# Substitutions in an antibody Fv modelled against a Nitrosopumilaceae lyase

The target is a lyase from Nitrosopumilaceae, possibly a single domain of it: MNGFLFLISLLVLSTGIAYAQPLDQIHSQITSNDDISAVIQLDWNYDELVKKYEIGCVSCIPNTSYFSTETSFNLKNVTAFPNSSYAMLYIIAYDSNDEIIDAKQILVDIKS

The starting Fv, numbered sequentially along each chain, is: VH: EVKLQESGPSLVKPSQTLSLTCSVTGDSITNDLWSWIRQFPGNRLEYMGFVIDEGDAHYNPSLKSRISITRDTSKNQYYLDLNSVTTEDTAVYYCANLNLEYWGQGTTVTVSS VL: DIELTQSPATLSVTPGNSVSISCRASQSIANSRGSRFFFWYQQKSHESPRLLIKYTSLRESGIPSRFSGSGSGTDFTLSINSVETEDLAVYFCQQLNGFLITFGGGTKLEIK

A model of the two together, with the target as the first chain:
């Protein structure tokens, strides 16, 4: 029993040490806002596997997006969902083969 | 990790209000957006809406006059109220987060006299 | 509103063979920069749906590599390379356009 449990623990530990994903830590900050829209500063960690990022706004109409090779982006004209104080943003990470390797959505309350 | 569980009546009479509760464990409901989906006999899925906070929700236009989705952060629960039900509202009802990554087990609701 | 049409409605396959499931949108599902808000789900009998593929081609954590997604514009595909007996299920596509979520009608995968 102990030997079996020990082997299972080693396998779980080795598979449980996950490689950090490119977009595991995203920080957002509202740098200005009014009753209509906001400007959001986004920052995340560098990852050597990422060639470029796509940044956009799910809640905005029209949906627009931008490409960047930087790990920060100043997203302007962010609007909330209709009848809501919340906006939803997204970041998609692409590798050197233009394949998606990570993606995250970020909920921001733009009407404090 | 995050787990969702639906609860409520399995039988509702026509013209009454269907009321369901989703209990969320493993995370605070303030850390995500939370939705209701239903699945009709014959497998068709319908997205019903999501709750944003205590005062805000977004609804499928086909249901807007009949639906209310609310939450209670102190209980870590959110709720579905569907008014004026008919036999066409017979379905399996699921709770899920907005991105449909975490689903409850579903609860079957039959609307019948 | 965007309608999603899945085809075929039913597939019957011998284990080890590969299959493709098609989902066609009534309108193009892309922002101006080419990102895709398109998702695939697996539902086994008496279970809730399980997310397989997000953002057209990004496999959800824990999903076997034999599942892959692709597509652009109005045409999206779920591919299962070397089908296994546990893949018996109904498969659904799903799109997100702003705040509107719609599902395809489903494709039943049967094992010969």
């Amino acid at each position: 029993m102990n030997g079996f449990l020990f082997l299972i623990s080693l396998l779980v530990l080795s598979t449980g040490i996950a490689y950090a994903q490119p977009l595991d830590q995203i920080h957002s900050q509202i740098t200005s806002n009014d009753d209509i829209s906001a400007v959001i500063q986004l920052d995340w960690n560098y990852d050597e596997l990422v060639k470029k990022y796509e940044i956009g706004c799910v809640s905005c109409i029209p949906n627009t997006s931008y490409f960047s090779t930087e790990t920060s982006f100043n997203l302007k004209n962010v609007t909330a969902f209709p009848n809501s104080s919340y906006a939803m943003l997204y970041i998609i990470a692409y590798d050197s083969n233009d394949e998606i390797i990570d993606a995250k959505q970020i909920l921001v309350d733009i009407k404090s | 990790e995050v787990k969702l569980q639906e609860s409520g009546p399995s039988l509702v009479k026509p013209s009454q209000t269907l009321s369901l509760t989703c209990s969320v464990t493993g995370d605070s409901i303030t850390n995500d957006l939370w939705s209701w989906i239903r699945q009709f006999p014959g497998n068709r899925l319908e997205y019903m809406g999501f709750v944003i906070d205590e005062g805000d929700a977004h609804y499928n236009p086909s249901l807007k006059s009949r639906i209310s989705i609310t939450r209670d952060t102190s209980k870590n629960q959110y709720y579905l109220d569907l008014n004026s039900v008919t036999t066409e509202d017979t379905a399996v009802y699921y709770c899920a987060n907005l991105n449909l990554e975490y689903w409850g087990q579903g609860t079957t609701v039959t609307v019948s006299s | 509103d965007i309608e999603l049409t899945q085809s075929p409605a039913t597939l019957s396959v011998t284990p080890g063979n590969s299959v493709s499931i098609s989902c066609r949108a009534s309108q193009s599902i892309a922002n101006s920069r080419g990102s895709r808000f398109f998702f695939w789900y697996q539902q086994k009998s008496h279970e809730s749906p399980r997310l397989l593929i997000k953002y057209t081609s990004l496999r959800e954590s824990g999903i076997p590599s034999r599942f892959s997604g692709s597509g652009s514009g109005t045409d999206f595909t779920l591919s299962i390379n070397s089908v296994e007996t546990e893949d018996l299920a109904v498969y659904f596509c799903q799109q997100l356009n702003g705040f509107l979520i719609t599902f395809g009608g489903g494709t039943k995968l049967e094992i010969k």

All structures and effects described here are predictions from a structural model and have not been measured.

## 1. Light 57

The mutant bearing S to G at light position 57 is predicted to bind about as tightly as the baseline, the best design so far. This CDR-L2 serine only grazes target I100, and glycine makes no lasting contact. Light R36 gains contacts with target E54 and Y94, without evident benefit. The serine appears to contribute little.

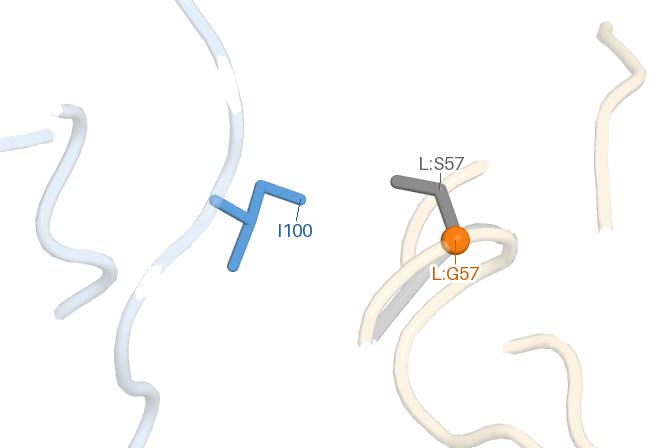
S to G at light position 57 beside target I100, with the old side chain gray, the new one orange and target residues blue. Each close-up shows one of several predicted models, with close polar atoms joined by dashes; the discussion ignores those that don't recur across predictions.

## 2. Heavy 52

For target binding, I to M at heavy position 52 is predicted to be neutral. Isoleucine in CDR-H2 rests against target Y86. The longer methionine keeps this contact and reaches target S84, while light R36 meets target E54. Either hydrophobic side chain seems adequate beside the tyrosine ring.

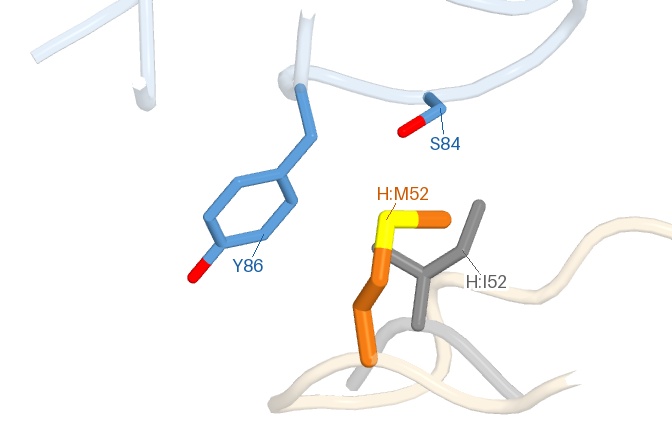
I to M at heavy position 52, with target S84 and Y86.

## 3. Light 57 and 97

With S to P at light position 57 and N to V at light position 97, predicted binding worsens. The original residues only brush target I100 and N63, respectively, yet the mutant has no reliable docking arrangement. Proline may strain CDR-L2, or valine may disturb CDR-L3, but their effects cannot be separated.

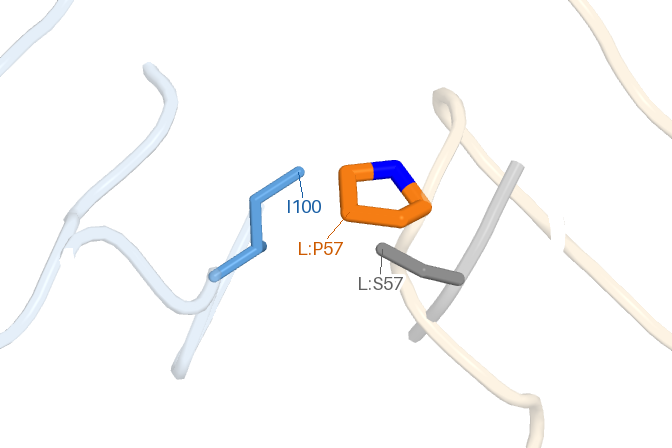
S to P at light position 57, with target I100.

## 4. Light 96

The mutant with L to I at light position 96 is expected to be an equivalent binder. Leucine in CDR-L3 lies at the edge of contact with target V58 and Q105. Isoleucine holds neither, and the Fv settles somewhat differently, suggesting that the leucine provides little anchorage.

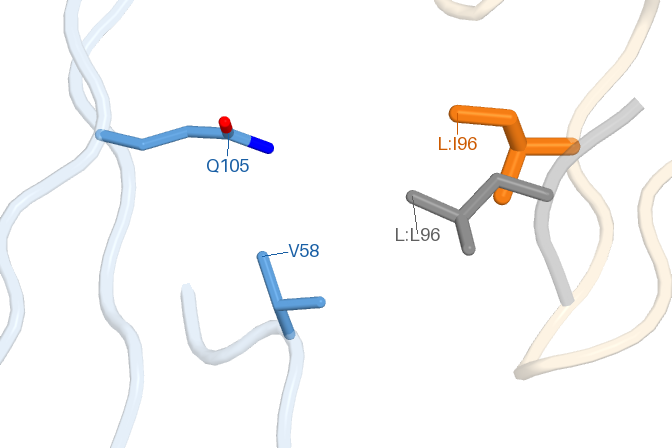
L to I at light position 96, with target V58 and Q105.

## 5. Heavy 52 and light 96

The complex bearing I to L at heavy position 52 and L to T at light position 96 is likely no tighter or looser than the baseline. Leucine preserves the contact with target Y86, while threonine has no stable partner. The Fv repositions, and light R33 no longer rests against target S65. Both sites again appear tolerant.

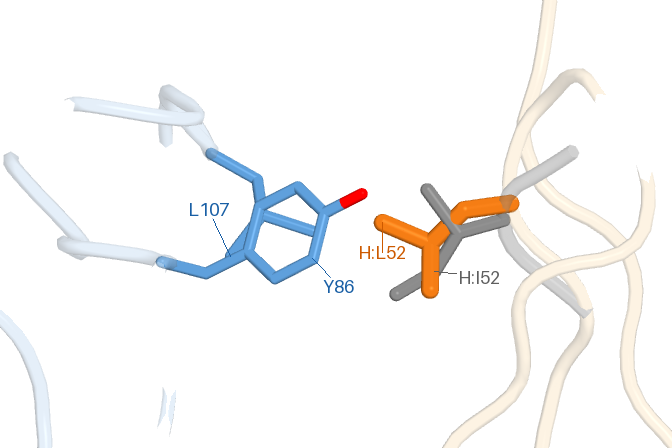
I to L at heavy position 52, with target Y86 and L107 and the old binder laid onto the new pose.

## 6. Light 55

Y to R at light position 55 is predicted to be severely detrimental. The CDR-L2 tyrosine lies against A103 in a target strand, and with arginine the model finds no convincing complex. A flat ring probably covers this small nonpolar residue much better than a flexible, charged side chain can.

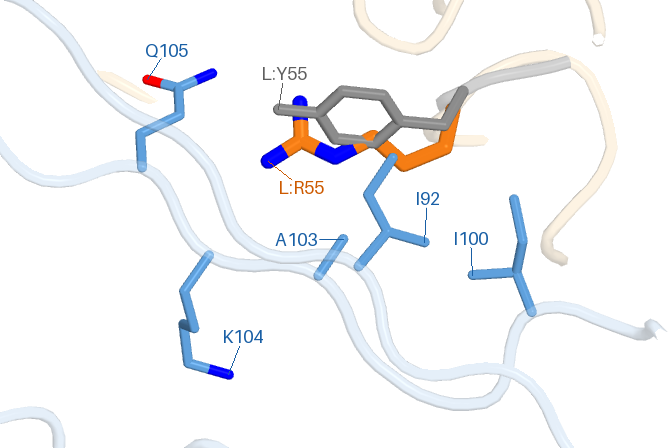
Y to R at light position 55, with target I92, I100, A103, K104 and Q105.

## 7. Heavy 99

With N to D at heavy position 99, predicted binding holds steady. The CDR-H3 asparagine hydrogen bonds to target Q105, whereas aspartate, similar in shape but charged, makes only marginal contact. That hydrogen bond therefore seems dispensable.

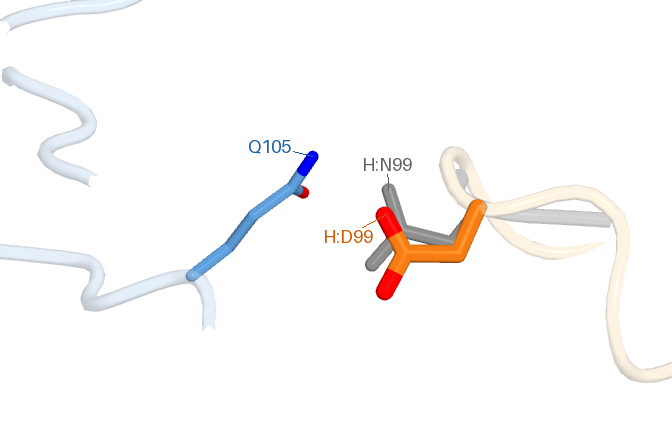
N to D at heavy position 99, with target Q105.

## 8. Heavy 33 and light 57

Combining L to R at heavy position 33 with S to G at light position 57 gives a binder predicted to match the baseline. In CDR-H1, arginine keeps leucine's contact with target L107, plausibly through the nonpolar part of its side chain. Glycine again loses touch with target I100. Heavy D56 gains a hydrogen bond to target S85, while heavy N99 loses its bond to target Q105. None of the substitutions so far is retained.

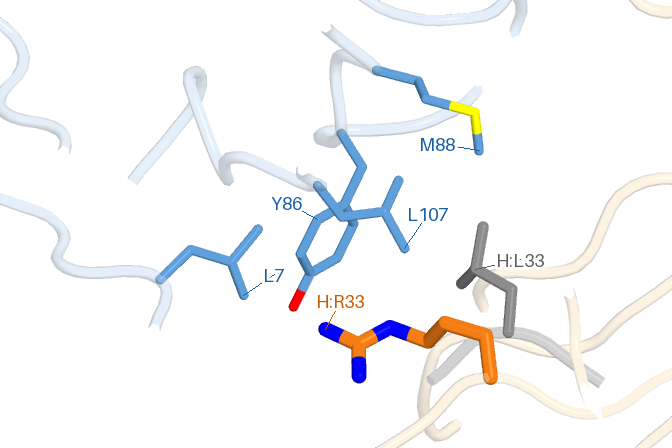
L to R at heavy position 33, with target L7, Y86, M88 and L107.

## 9. Light 37 and 55

The complex bearing F to V at light position 37 and Y to H at light position 55 is likely looser than the baseline. Originally, the CDR-L1 phenylalanine contacts target Y90 and the tyrosine covers target A103. The mutant cannot be placed with confidence. Both replacements are smaller and may leave the target's strands poorly covered, although either alone could be responsible.

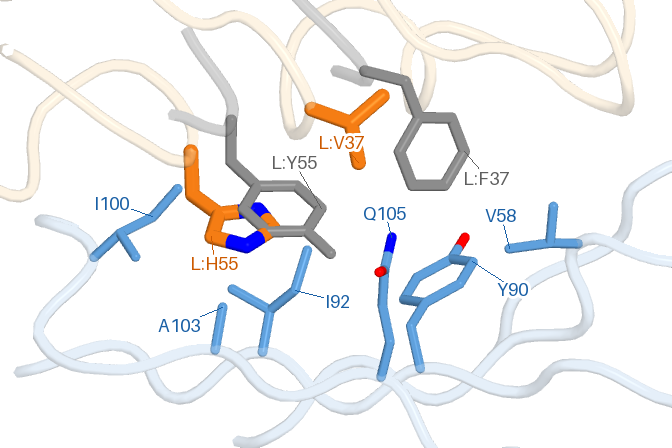
Y to H at light position 55 and F to V at light position 37, with target V58, Y90, I92, I100, A103 and Q105.

## 10. Light 32 and 57

Together, S to Q at light position 32 and S to W at light position 57 are predicted to be detrimental. The CDR-L1 serine skims target T64 and S65, and the CDR-L2 serine skims target I100. With the larger residues, the binding mode becomes uncertain. Crowding at either site is possible, but the contacts do not establish a cause.

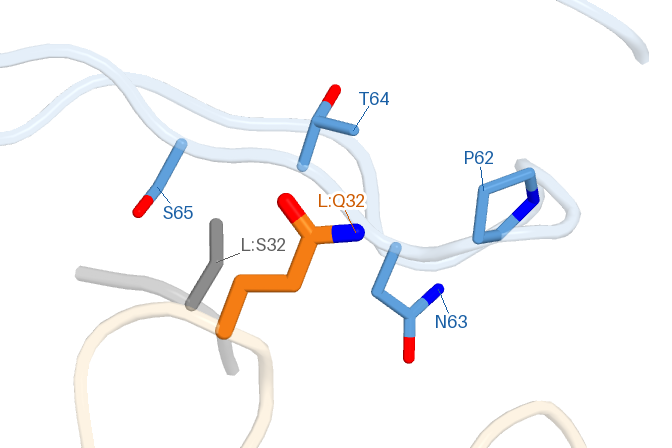
S to Q at light position 32, with target P62, N63, T64 and S65.

## 11. Heavy 53 and 58

With D to E at heavy position 53 and H to Q at heavy position 58, predicted binding improves. Both lie in CDR-H2. Aspartate already rests against target Y86, and glutamate, one methylene longer, adds a hydrogen bond to it. Histidine has no consistent partner, whereas glutamine lies against target F81 and hydrogen bonds to the backbone of target P82.

Heavy D56 also contacts and hydrogen bonds to target S84, and light R36 meets target E54. Flexible polar side chains seem to suit this target loop and the adjoining strand, though neither substitution can be credited alone. Both enter the baseline.

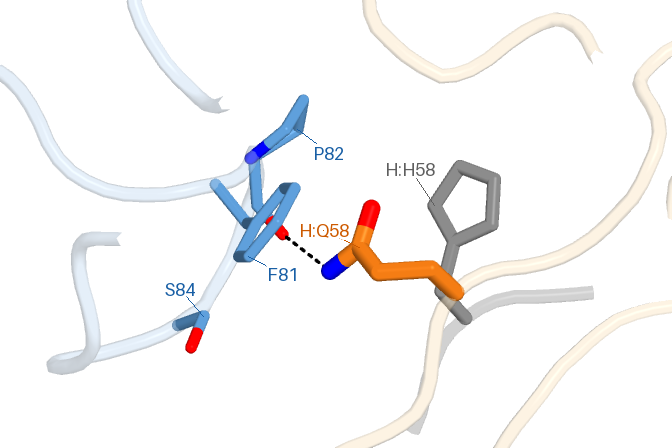
H to Q at heavy position 58, with target F81, P82 and S84.

## 12. Light 33 and 99

The mutant with R to V at light position 33 and F to Y at light position 99 is expected to bind comparably to the new baseline. There, the CDR-L1 arginine contacts target C57 and N63 and hydrogen bonds to the C57 backbone. Valine instead meets target Y90. In CDR-L3, phenylalanine touches target I61, F81 and P82, while tyrosine keeps only F81.

The Fv reorients, and light L58 loses target I101 and D102. The new nonpolar contact may offset these losses. Neither substitution is kept.

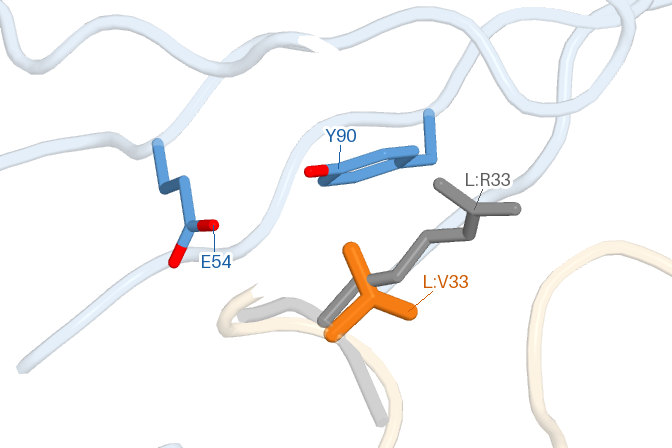
R to V at light position 33, with target E54 and Y90 and the old binder laid onto the new pose.

## 13. Light 96

The complex bearing L to Q at light position 96 is likely tighter than the baseline. Leucine grazes target V58, and glutamine grazes both V58 and Q105. Such slight contacts do not explain the gain. A long polar side chain may suit the neighborhood of target Q105, where isoleucine and the short threonine brought no benefit in the earlier baseline. Glutamine is carried forward.

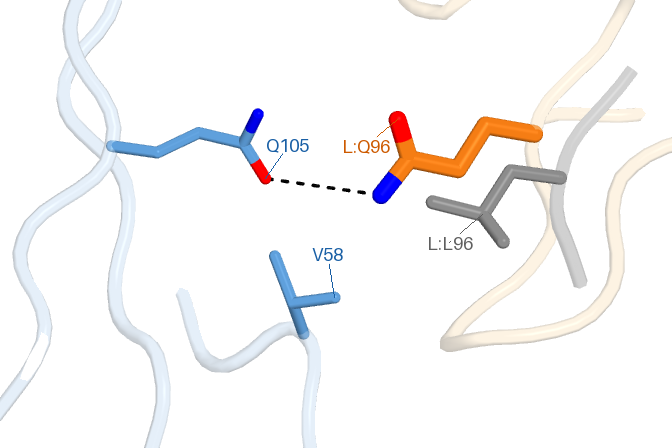
L to Q at light position 96, with target V58 and Q105.

## 14. Light 58

For target binding, L to F at light position 58 is predicted to be detrimental. The CDR-L2 leucine lies along target I101 and D102, and phenylalanine reaches I100 as well. Meanwhile, heavy N99 trades its hydrogen bond with target Q105 for one with the backbone of target L13. The Q105 bond seemed dispensable earlier, so the contacts leave the result unexplained. The rigid ring may simply fit this strand less well, and leucine stays.

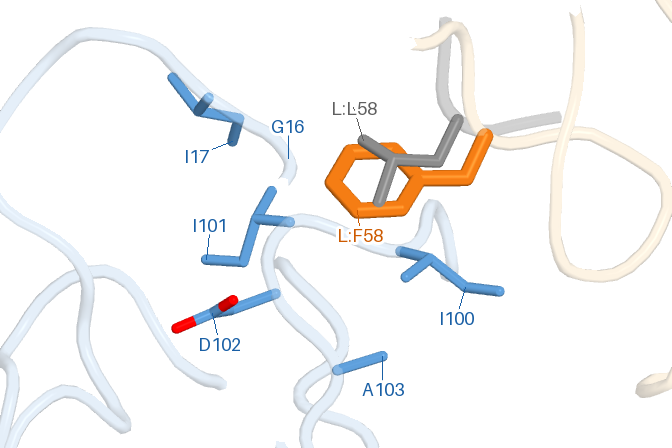
L to F at light position 58, with target G16, I17, I100, I101, D102 and A103.

## 15. Heavy 98

With L to Q at heavy position 98, predicted binding improves. The CDR-H3 leucine rests on target M88, whereas glutamine only brushes M88 and Q105. The contacts around target Q105 reorganize: light F37 now lies against it and light Y55 hydrogen bonds to it, while heavy N99 releases it. The gain may come from a better polar environment for Q105, outweighing the weaker hydrophobic contact. The substitution is kept.

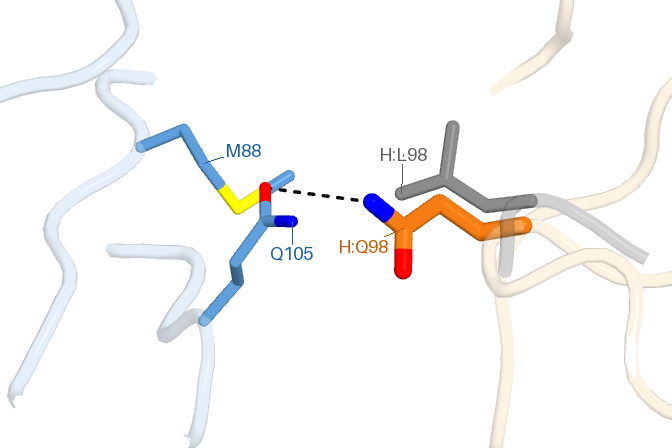
L to Q at heavy position 98, with target M88 and Q105.

## What the predictions favor

The best design carries D to E at heavy position 53, H to Q at heavy position 58, L to Q at heavy position 98 and L to Q at light position 96. It is predicted to bind far better than the starting Fv, with a confidently modelled interface.

Its sequence is: VH: EVKLQESGPSLVKPSQTLSLTCSVTGDSITNDLWSWIRQFPGNRLEYMGFVIEEGDAQYNPSLKSRISITRDTSKNQYYLDLNSVTTEDTAVYYCANQNLEYWGQGTTVTVSS VL: DIELTQSPATLSVTPGNSVSISCRASQSIANSRGSRFFFWYQQKSHESPRLLIKYTSLRESGIPSRFSGSGSGTDFTLSINSVETEDLAVYFCQQQNGFLITFGGGTKLEIK

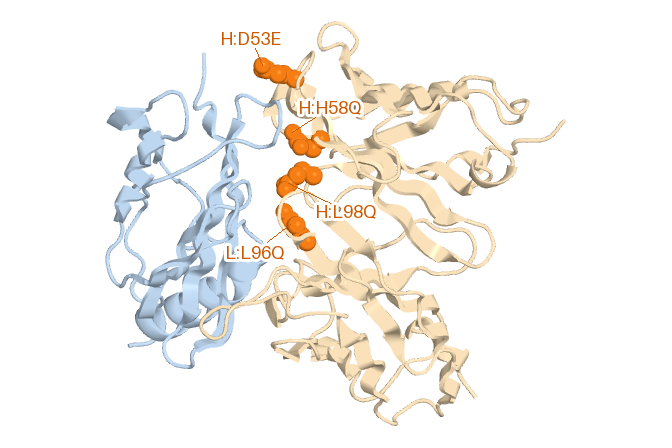
The final complex, with the target pale blue, the binder pale orange and side chains that differ from the start as orange spheres.

The predictions favor large aromatic residues against the target's strands: light Y55 over target A103, and light F37 against target V58, Y90 and Q105. Leucine is preferred to phenylalanine at light position 58, along target I100 to D102. Around target Q105, glutamine is favored at heavy position 98 and light position 96, the latter hydrogen bonding to it in the final model.

From target F81 to Y86, the favored surface combines hydrogen bonds from heavy E53, D56 and Q58 with nonpolar contacts from heavy F50, heavy I52 and light F99. Heavy position 52 also accepts methionine or leucine, and heavy position 33 accepts leucine or arginine against target L107. Light R36 adds a salt bridge to target E54.

The predictions argue most strongly against arginine at light position 55. They also disfavor shrinking light F37 and Y55 together, and call for caution with proline or tryptophan at light position 57, each tested only alongside another substitution.